Designing a nanobody against Pichia PCC1

The target was the EKC/KEOPS complex subunit PCC1 from Pichia: MPFPVSVQVNIPFGSIEQARIARDALRPDPVLKSDQSSLEYSVQDSQLNISVRGVDDRIVRVSVNNVLENLKTIIECFEVFSQSG

The starting binder was a nanobody of 121 residues: QVQLVESGGGLVQAGGSLRLSCAASGFTSNPLIMWWYRQAPGKEREWVAAIFVKVDPPWYADSVKGRFTISRDNAKNTVYLQMNSLKPEDTAVYYCNVNTLPYGPGPSDYWGQGTQVTVSA

Folding the sequences together gives this model.
């Protein structure tokens, strides 16, 4: 059975470069992919688009929460870099 | 358990060079970004350089740009800080810091014990 539950998360960044860094930093190793969920990342303009798919609502909610926590960490890093000037 | 071990600190004359190393071990989740921070006596800790584990380029504080170079060896889980053209104001304890991508409960922010760098006039 494919992953019937999905959520789309779309996050604007200040530049396409920041969105690409976030995409590549968040991408899991292929060996670490779960058989209960999947994450697909794409960049369009300066926006990071994340497709979260899973076997049920509970699994997808856990994955979305994890993605959001990781995004918070990356955004805070970019804030630090911008304040050094 | 996560361990970060810094090495390479010491006493050097102004204009000299030092190379710091930070060996990381014990991670059960993927490291995201590795940092060097420093803290001089009586001052707040400040970031110096950062590098994402999977992505280039590195990032530098303005005060060290052009003089310091951060690099990584992912096979060894080790980050380096090459410090050239050292000045007395670079004198500080240098700390390695790692942020990880959490897969569950537990800390995602890890610090080493630090290594002293002293630059004499």
């Amino acid at each position: 059975m494919p992953f019937p539950v999905s959520v789309q998360v779309n996050i604007p960044f200040g530049s396409i470069e920041q969105a690409r860094i976030a995409r590549d930093a968040l991408r899991p190793d292929p060996v670490l992919k779960s058989d209960q969920s999947s994450l697909e990342y794409s960049v369009q303009d300066s926006q990071l688009n994340i497709s979260v798919r899973g076997v049920d609502d509970r699994i997808v909610r856990v994955s979305v929460n994890n993605v959001l926590e990781n995004l918070k960490t990356i955004i805070e890093c970019f804030e630090v870099f911008s304040q050094s000037g | 358990q996560v361990q970060l071990v810094e090495s390479g600190g010491g006493l050097v004359q102004a204009g000299g060079s030092l190379r710091l190393s930070c060996a990381a071990s014990g991670f059960t989740s993927n490291p995201l970004i590795m940092w060097w921070y420093r803290q001089a006596p009586g001052k707040e800790r400040e970031w110096v350089a950062a590098i994402f584990v999977k992505v280039d380029p590195p990032w530098y504080a303005d005060s060290v740009k052009g003089r310091f170079t951060i690099s990584r060896d992912n096979a060894k889980n080790t980050v380096y800080l090459q410090m050239n053209s050292l000045k007395p104001e670079d004198t500080a304890v240098y700390y390695c810091n790692v942020n990880t991508l959490p897969y569950g409960p537990g800390p995602s922010d890890y610090w080493g014990q630090g290594t002293q760098v002293t630059v004499s006039a």

The site was mostly helical. It included target residues I21 and D24 to L26, the adjoining loop from R27 to D29, and a helical face running from N65 to S84. Both chains are numbered sequentially, without an antibody numbering scheme. Every structure and binding outcome described here was computed, and none was measured.

In the starting model, binder L32 in CDR1 rested on target A25, T73 and I74, with binder I33 against target C77. Binder W35, W47, A50, F52 and W59 gathered around target F81. In CDR2, K54 and V55 met the target's I21 to R27 stretch, while L101 and P102 of CDR3 reached target N70 and N66. Each candidate was compared with the baseline, the best design up to that point. Edits always name binder residues.

The first candidate, W35S+F52M+K54V, was predicted to destabilize the complex severely. Binder W35 had covered target C77, V80 and F81, binder F52 had met target I21 and F81, and binder K54 had hydrogen-bonded to the backbone of target R27. No reliable binding geometry emerged. Losing two aromatic rings and a hydrogen-bond donor could explain this, although their effects could not be separated.

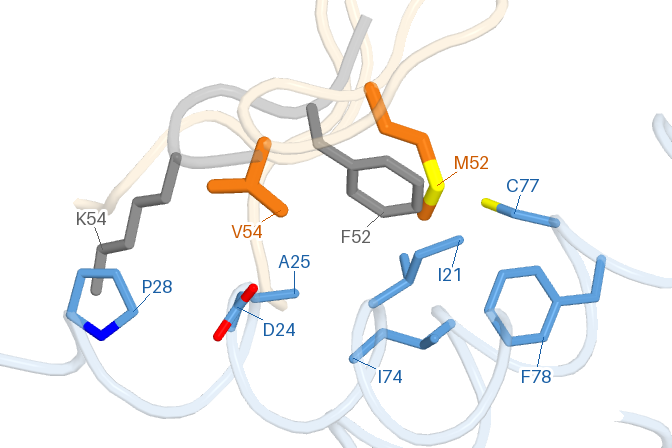
F52M and K54V near target I21, A25 and C77, with old side chains in gray, new ones in orange and target residues in blue. These views use one predicted model apiece and draw its polar contacts as dashes; the text follows the consensus of the predictions, so the two can differ.

I33P+L101T was expected to be a much weaker binder. The model could not place it with confidence, so nothing dependable replaced the contacts of binder I33 with target C77 and binder L101 with target N70. Proline may have distorted the backbone at the end of CDR1, and threonine offers less nonpolar surface than leucine.

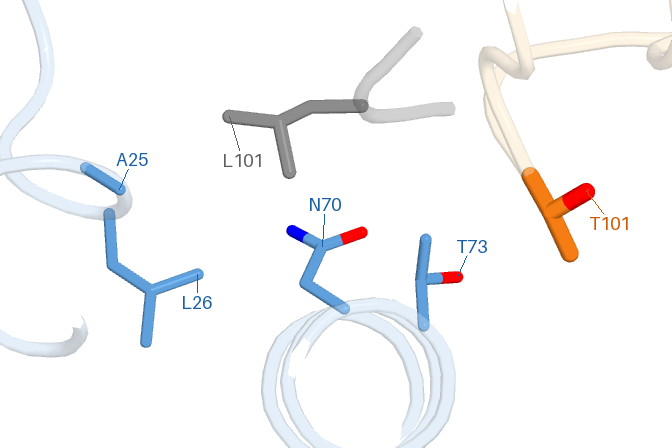
L101T near target L26, N70 and T73, with the variant overlaid on the earlier pose.

With L32V+I33K+K54Y, binding was predicted to weaken sharply, and the orientation was again uncertain. Valine shortened the side chain lying on target A25, T73 and I74, lysine brought a charge to the position facing target C77, and tyrosine replaced the donor to target R27. Any of these could have spoiled the fit.

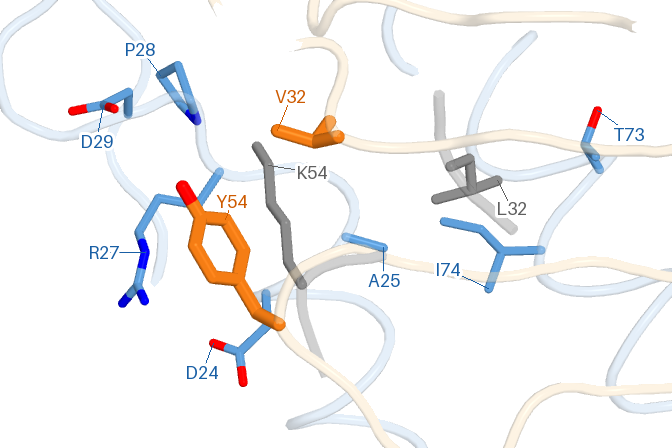
K54Y and L32V among target A25, R27, T73 and I74.

N30L+V55I was expected to reduce affinity. Binder N30 had only grazed target D29, and leucine there found no lasting partner. Binder I55 kept valine's contacts with target I21, D24 and A25, and binder W59 gained one with target I21. These small changes did not explain the decline.

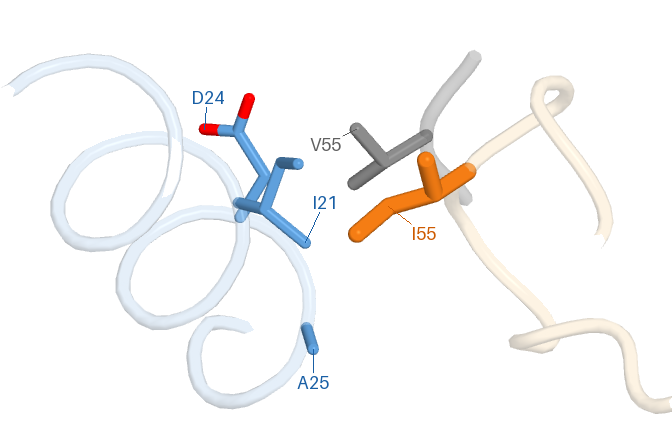
V55I beside target I21, D24 and A25.

L32V+L101Y was predicted to weaken binding greatly. It yielded no trustworthy model of the complex. The leucine on target A25, T73 and I74 had been shortened and the one on target N70 enlarged, so a gap, crowding or both may have been responsible.

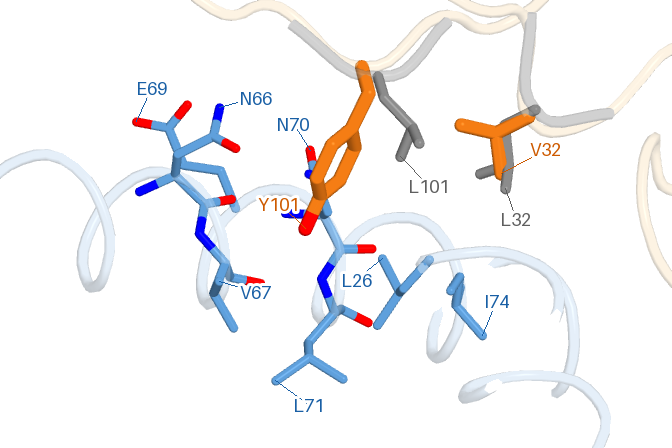
L101Y and L32V near target L26, N70 and I74, with the variant superimposed on the earlier pose.

N99R+P102K, both in CDR3, was predicted to stabilize the complex, and it became the baseline. Binder P102 had made a backbone hydrogen bond to target N66. Lysine made one to target N70 instead and laid its side chain against target E69. Binder R99 only brushed target T73 and E76, much as asparagine had brushed T73 and C77. Elsewhere, binder W59 gained target I21 and binder F52 lost target F81. Replacing proline frees a backbone NH, and the added positive charges may have suited the nearby glutamates, but neither edit was tested alone.

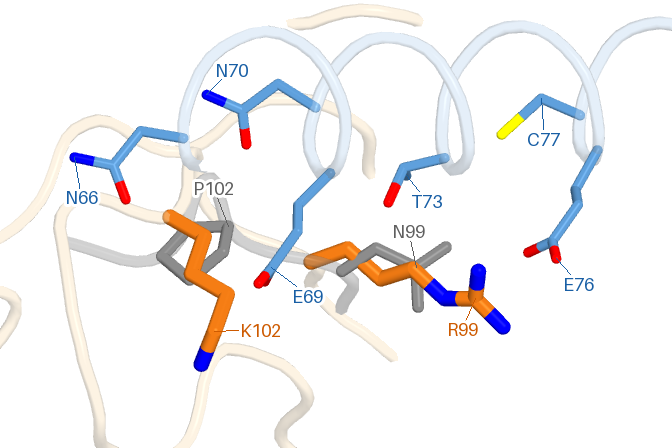
P102K and N99R along target E69, N70, T73 and E76.

For A50I+L101Q+K102Q, affinity was expected to fall steeply. Binder L101, which in the baseline lay against target L26 and N70, gave way to a glutamine that merely skimmed that region. Binder I50 met target C77 where alanine had met F81, and binder W35 lost target F81 too. Binder Q102 made backbone hydrogen bonds to target N66 and N70, but these apparently could not offset the disturbed nonpolar packing.

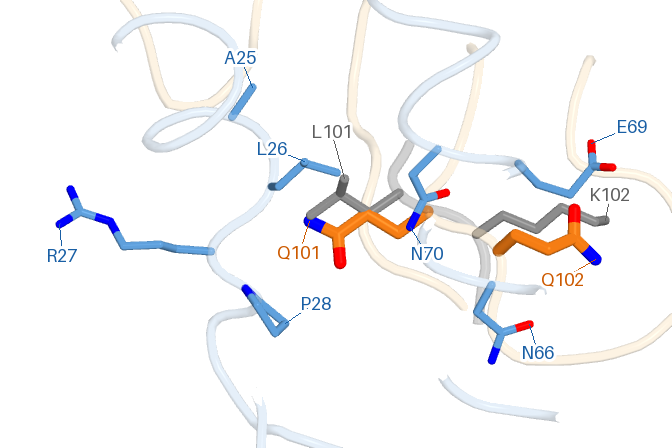
K102Q and L101Q near target L26, N66, E69 and N70.

K102R+D109R was predicted to leave binding essentially unchanged and was not carried forward. Binder R102 reproduced lysine's contact with target E69 and its backbone bond to target N70, while binder position 109 had no steady partner before or after. Binder R99 formed a salt bridge with target E76, and binder W59 lost target I21. A new ion pair thus did not guarantee a better design.

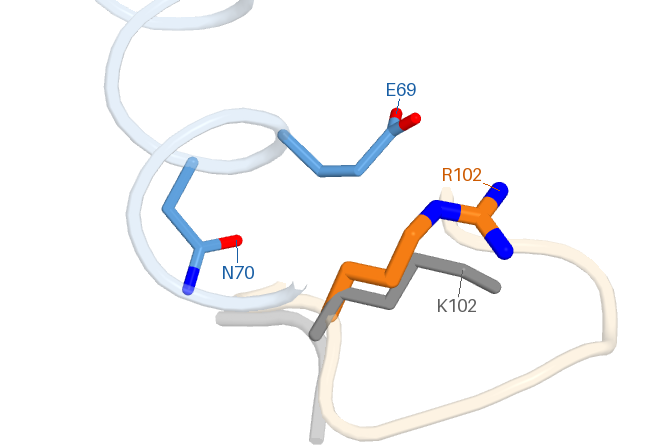
K102R beside target E69 and N70.

L32V+F52H was predicted to be strongly destabilizing, with no well-defined binding mode. Binder L32 and F52 had both touched target A25, with the leucine extending to T73 and I74 and the ring to I21. A shorter side chain and a more polar ring probably covered this nonpolar patch less well.

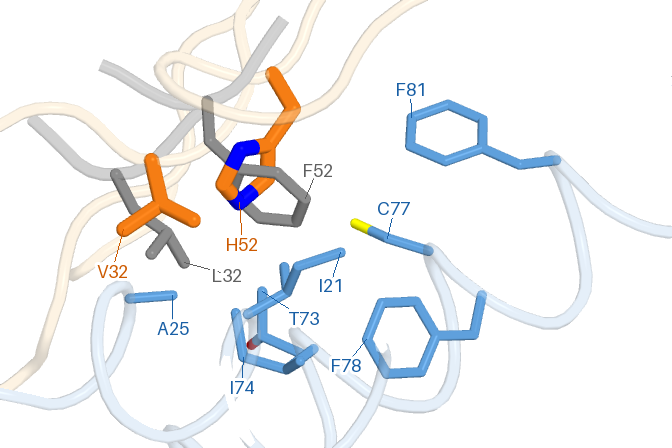
F52H and L32V near target I21, A25, T73 and I74.

L101D+K102L+Y103H was expected to bind far more weakly. Binder D101 lost leucine's contact with target L26 and scarcely reached target N70. Binder L102 preserved the contacts with target E69 and N70, and binder H103 hydrogen-bonded to target N66, which tyrosine had only grazed. The likeliest cost was a carboxylate in a spot that had held a hydrophobic side chain, since a charge is expensive to strip of water.

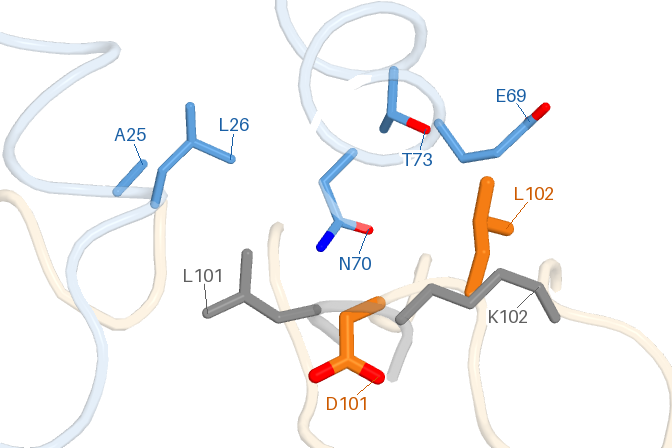
K102L and L101D near target L26, E69 and N70.

L32R+W35Y+V55Y was predicted to weaken binding drastically, and its placement on the target was unresolved. It put a charge where leucine had met target A25, T73 and I74, a smaller ring over target C77, V80 and F81, and a bulky ring where valine had met target I21 and D24. Each was a plausible mismatch.

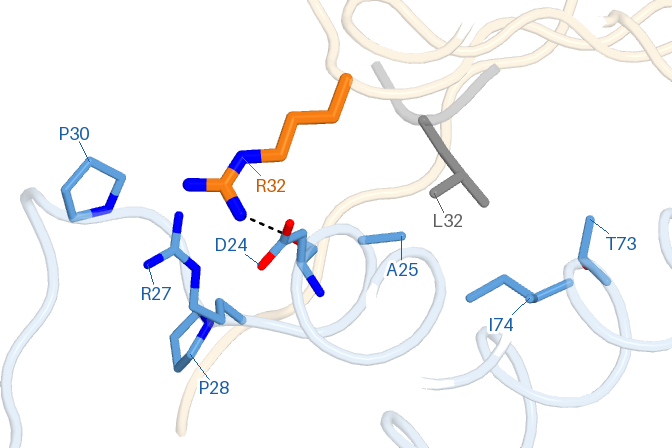
L32R near target A25, R27, T73 and I74.

A large loss of affinity was expected for F52Y+K54A+P57I. No convincing arrangement of the two chains was found. Tyrosine added a hydroxyl to the ring facing target I21 and A25, and alanine could not supply lysine's hydrogen bond to the backbone of target R27. Binder P57 had lacked a steady contact, although replacing it could have altered the shape of CDR2.

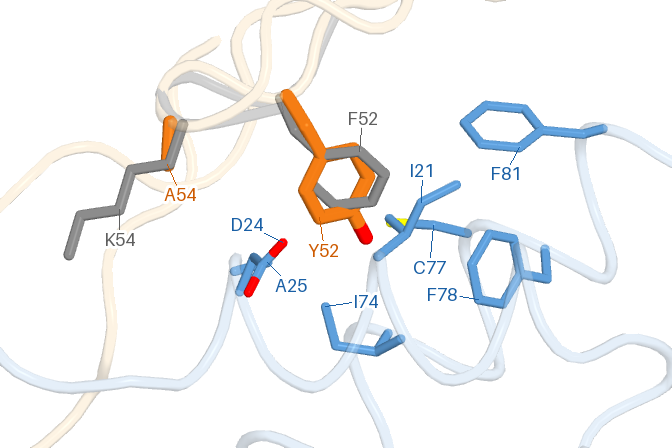
F52Y and K54A near target I21, D24 and A25, with the variant placed on the earlier pose.

M34R+P57E was expected to be about as strong a binder as the baseline, which therefore stayed. Binder position 34 made no persistent target contact as either methionine or arginine. Binder E57 reached target I21, which proline had not. Both positions seemed peripheral enough to accept a charge.

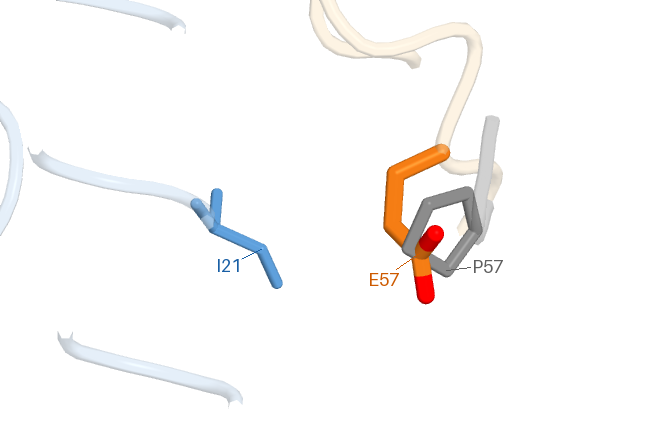
P57E next to target I21.

L32A+F52W+W59G was predicted to destabilize the complex greatly. The nanobody shifted on the target. Binder W52 spread from target I21 and A25 to I74, C77 and F81, but binder A32 lost leucine's contacts, and binder G59 hardly reached the target where tryptophan had covered I21 and F81. Binder W35 and W47 also left target F81, and binder K54 lost its bond to target R27. One enlarged ring apparently could not make up for losses across the interface.

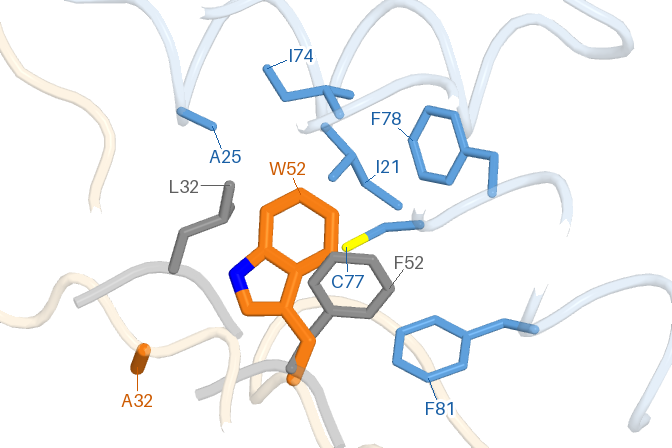
F52W and L32A near target I21, A25, I74 and F81, with the old binder overlaid on the new pose.

I33V+K102Y+Y103S was predicted to strengthen binding, and it replaced the baseline. Binder V33 still touched target C77. Binder Y102 kept the contact with target E69 and the backbone bond to N70, and also lay against target N66. Binder S103 gave up tyrosine's faint contacts with target P28, N66 and N70. Elsewhere, binder F52 gained target C77, binder K54 and V55 gained target A25, and binder L32 lost target I74. The broad ring at 102 may have covered the helix better than lysine, although the gain belonged to the edits as a set.

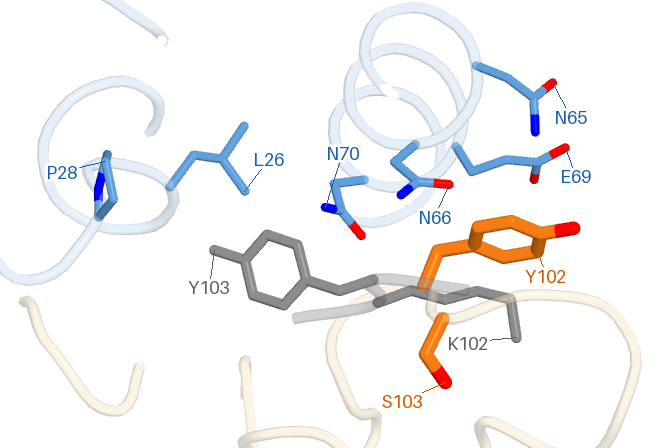
K102Y and Y103S near target P28, N66, E69 and N70.

V55P+Y102P was expected to reduce affinity substantially. Binder P55 retained target D24 but lost I21 and A25. Binder P102 touched target E69 and N70, yet lost the contact with N66 and the hydrogen bond to N70, consistent with proline's lack of a backbone NH. Binder L32 and F52 also slipped off target A25, suggesting that the disturbance spread beyond the edited residues.

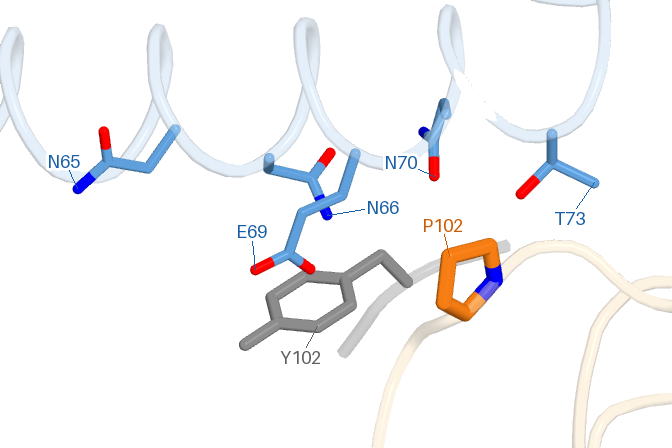
Y102P beside target N66, E69 and N70.

W35V+V55W was predicted to be a much weaker binder. Binder V35 reached only target F81, leaving C77 and V80, and binder W47 lost target V80 as well. Binder W55 kept target I21 and D24, but both it and binder K54 lost target A25. Position 35 seemed to need the large ring, whereas position 55 seemed to suit a compact side chain.

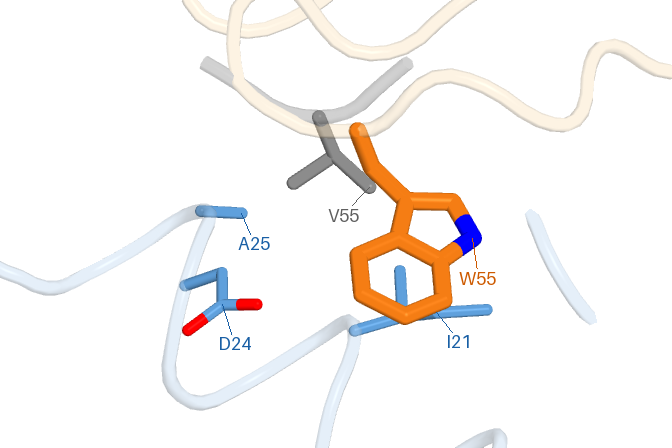
V55W against target I21, D24 and A25.

The best design overall carried I33V+N99R+P102Y+Y103S relative to the start. It was expected to be a much stronger binder than the starting nanobody, and its interface was modelled with confidence.

Its sequence was: QVQLVESGGGLVQAGGSLRLSCAASGFTSNPLVMWWYRQAPGKEREWVAAIFVKVDPPWYADSVKGRFTISRDNAKNTVYLQMNSLKPEDTAVYYCNVRTLYSGPGPSDYWGQGTQVTVSA

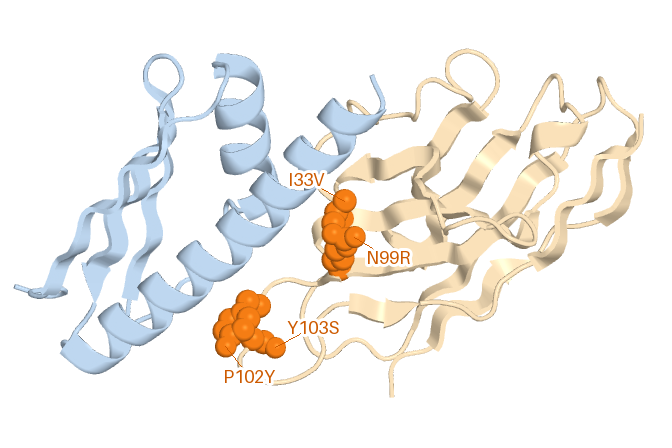
The final complex, with the target in pale blue, the binder in pale orange and side chains that differ from the start as orange spheres.

The predictions favored a largely nonpolar interface. Binder W35, W47 and W59, with the small A50, enclosed target F81, while binder L32, F52 and V55 covered the patch around target I21 and A25. Binder K54 supplied a hydrogen bond to the backbone of target R27, and a branched nonpolar residue at binder position 33 met target C77. In CDR3, the favored combination was arginine at 99 near target T73, leucine at 101, serine at 103, and a residue other than proline at 102, with tyrosine there lying along target N66 and E69 and bonding through its backbone to N70.

The predictions disfavored shrinking the binder's tryptophans, putting charged or polar groups on the nonpolar patch, enlarging V55, and introducing proline at contact positions. Every candidate that replaced binder L32, W35, F52, K54, V55 or L101 was predicted to weaken binding, though always with other edits present, so these preferences remained inferences. Charges at binder positions 34, 57 and 109 appeared tolerated but brought no predicted gain.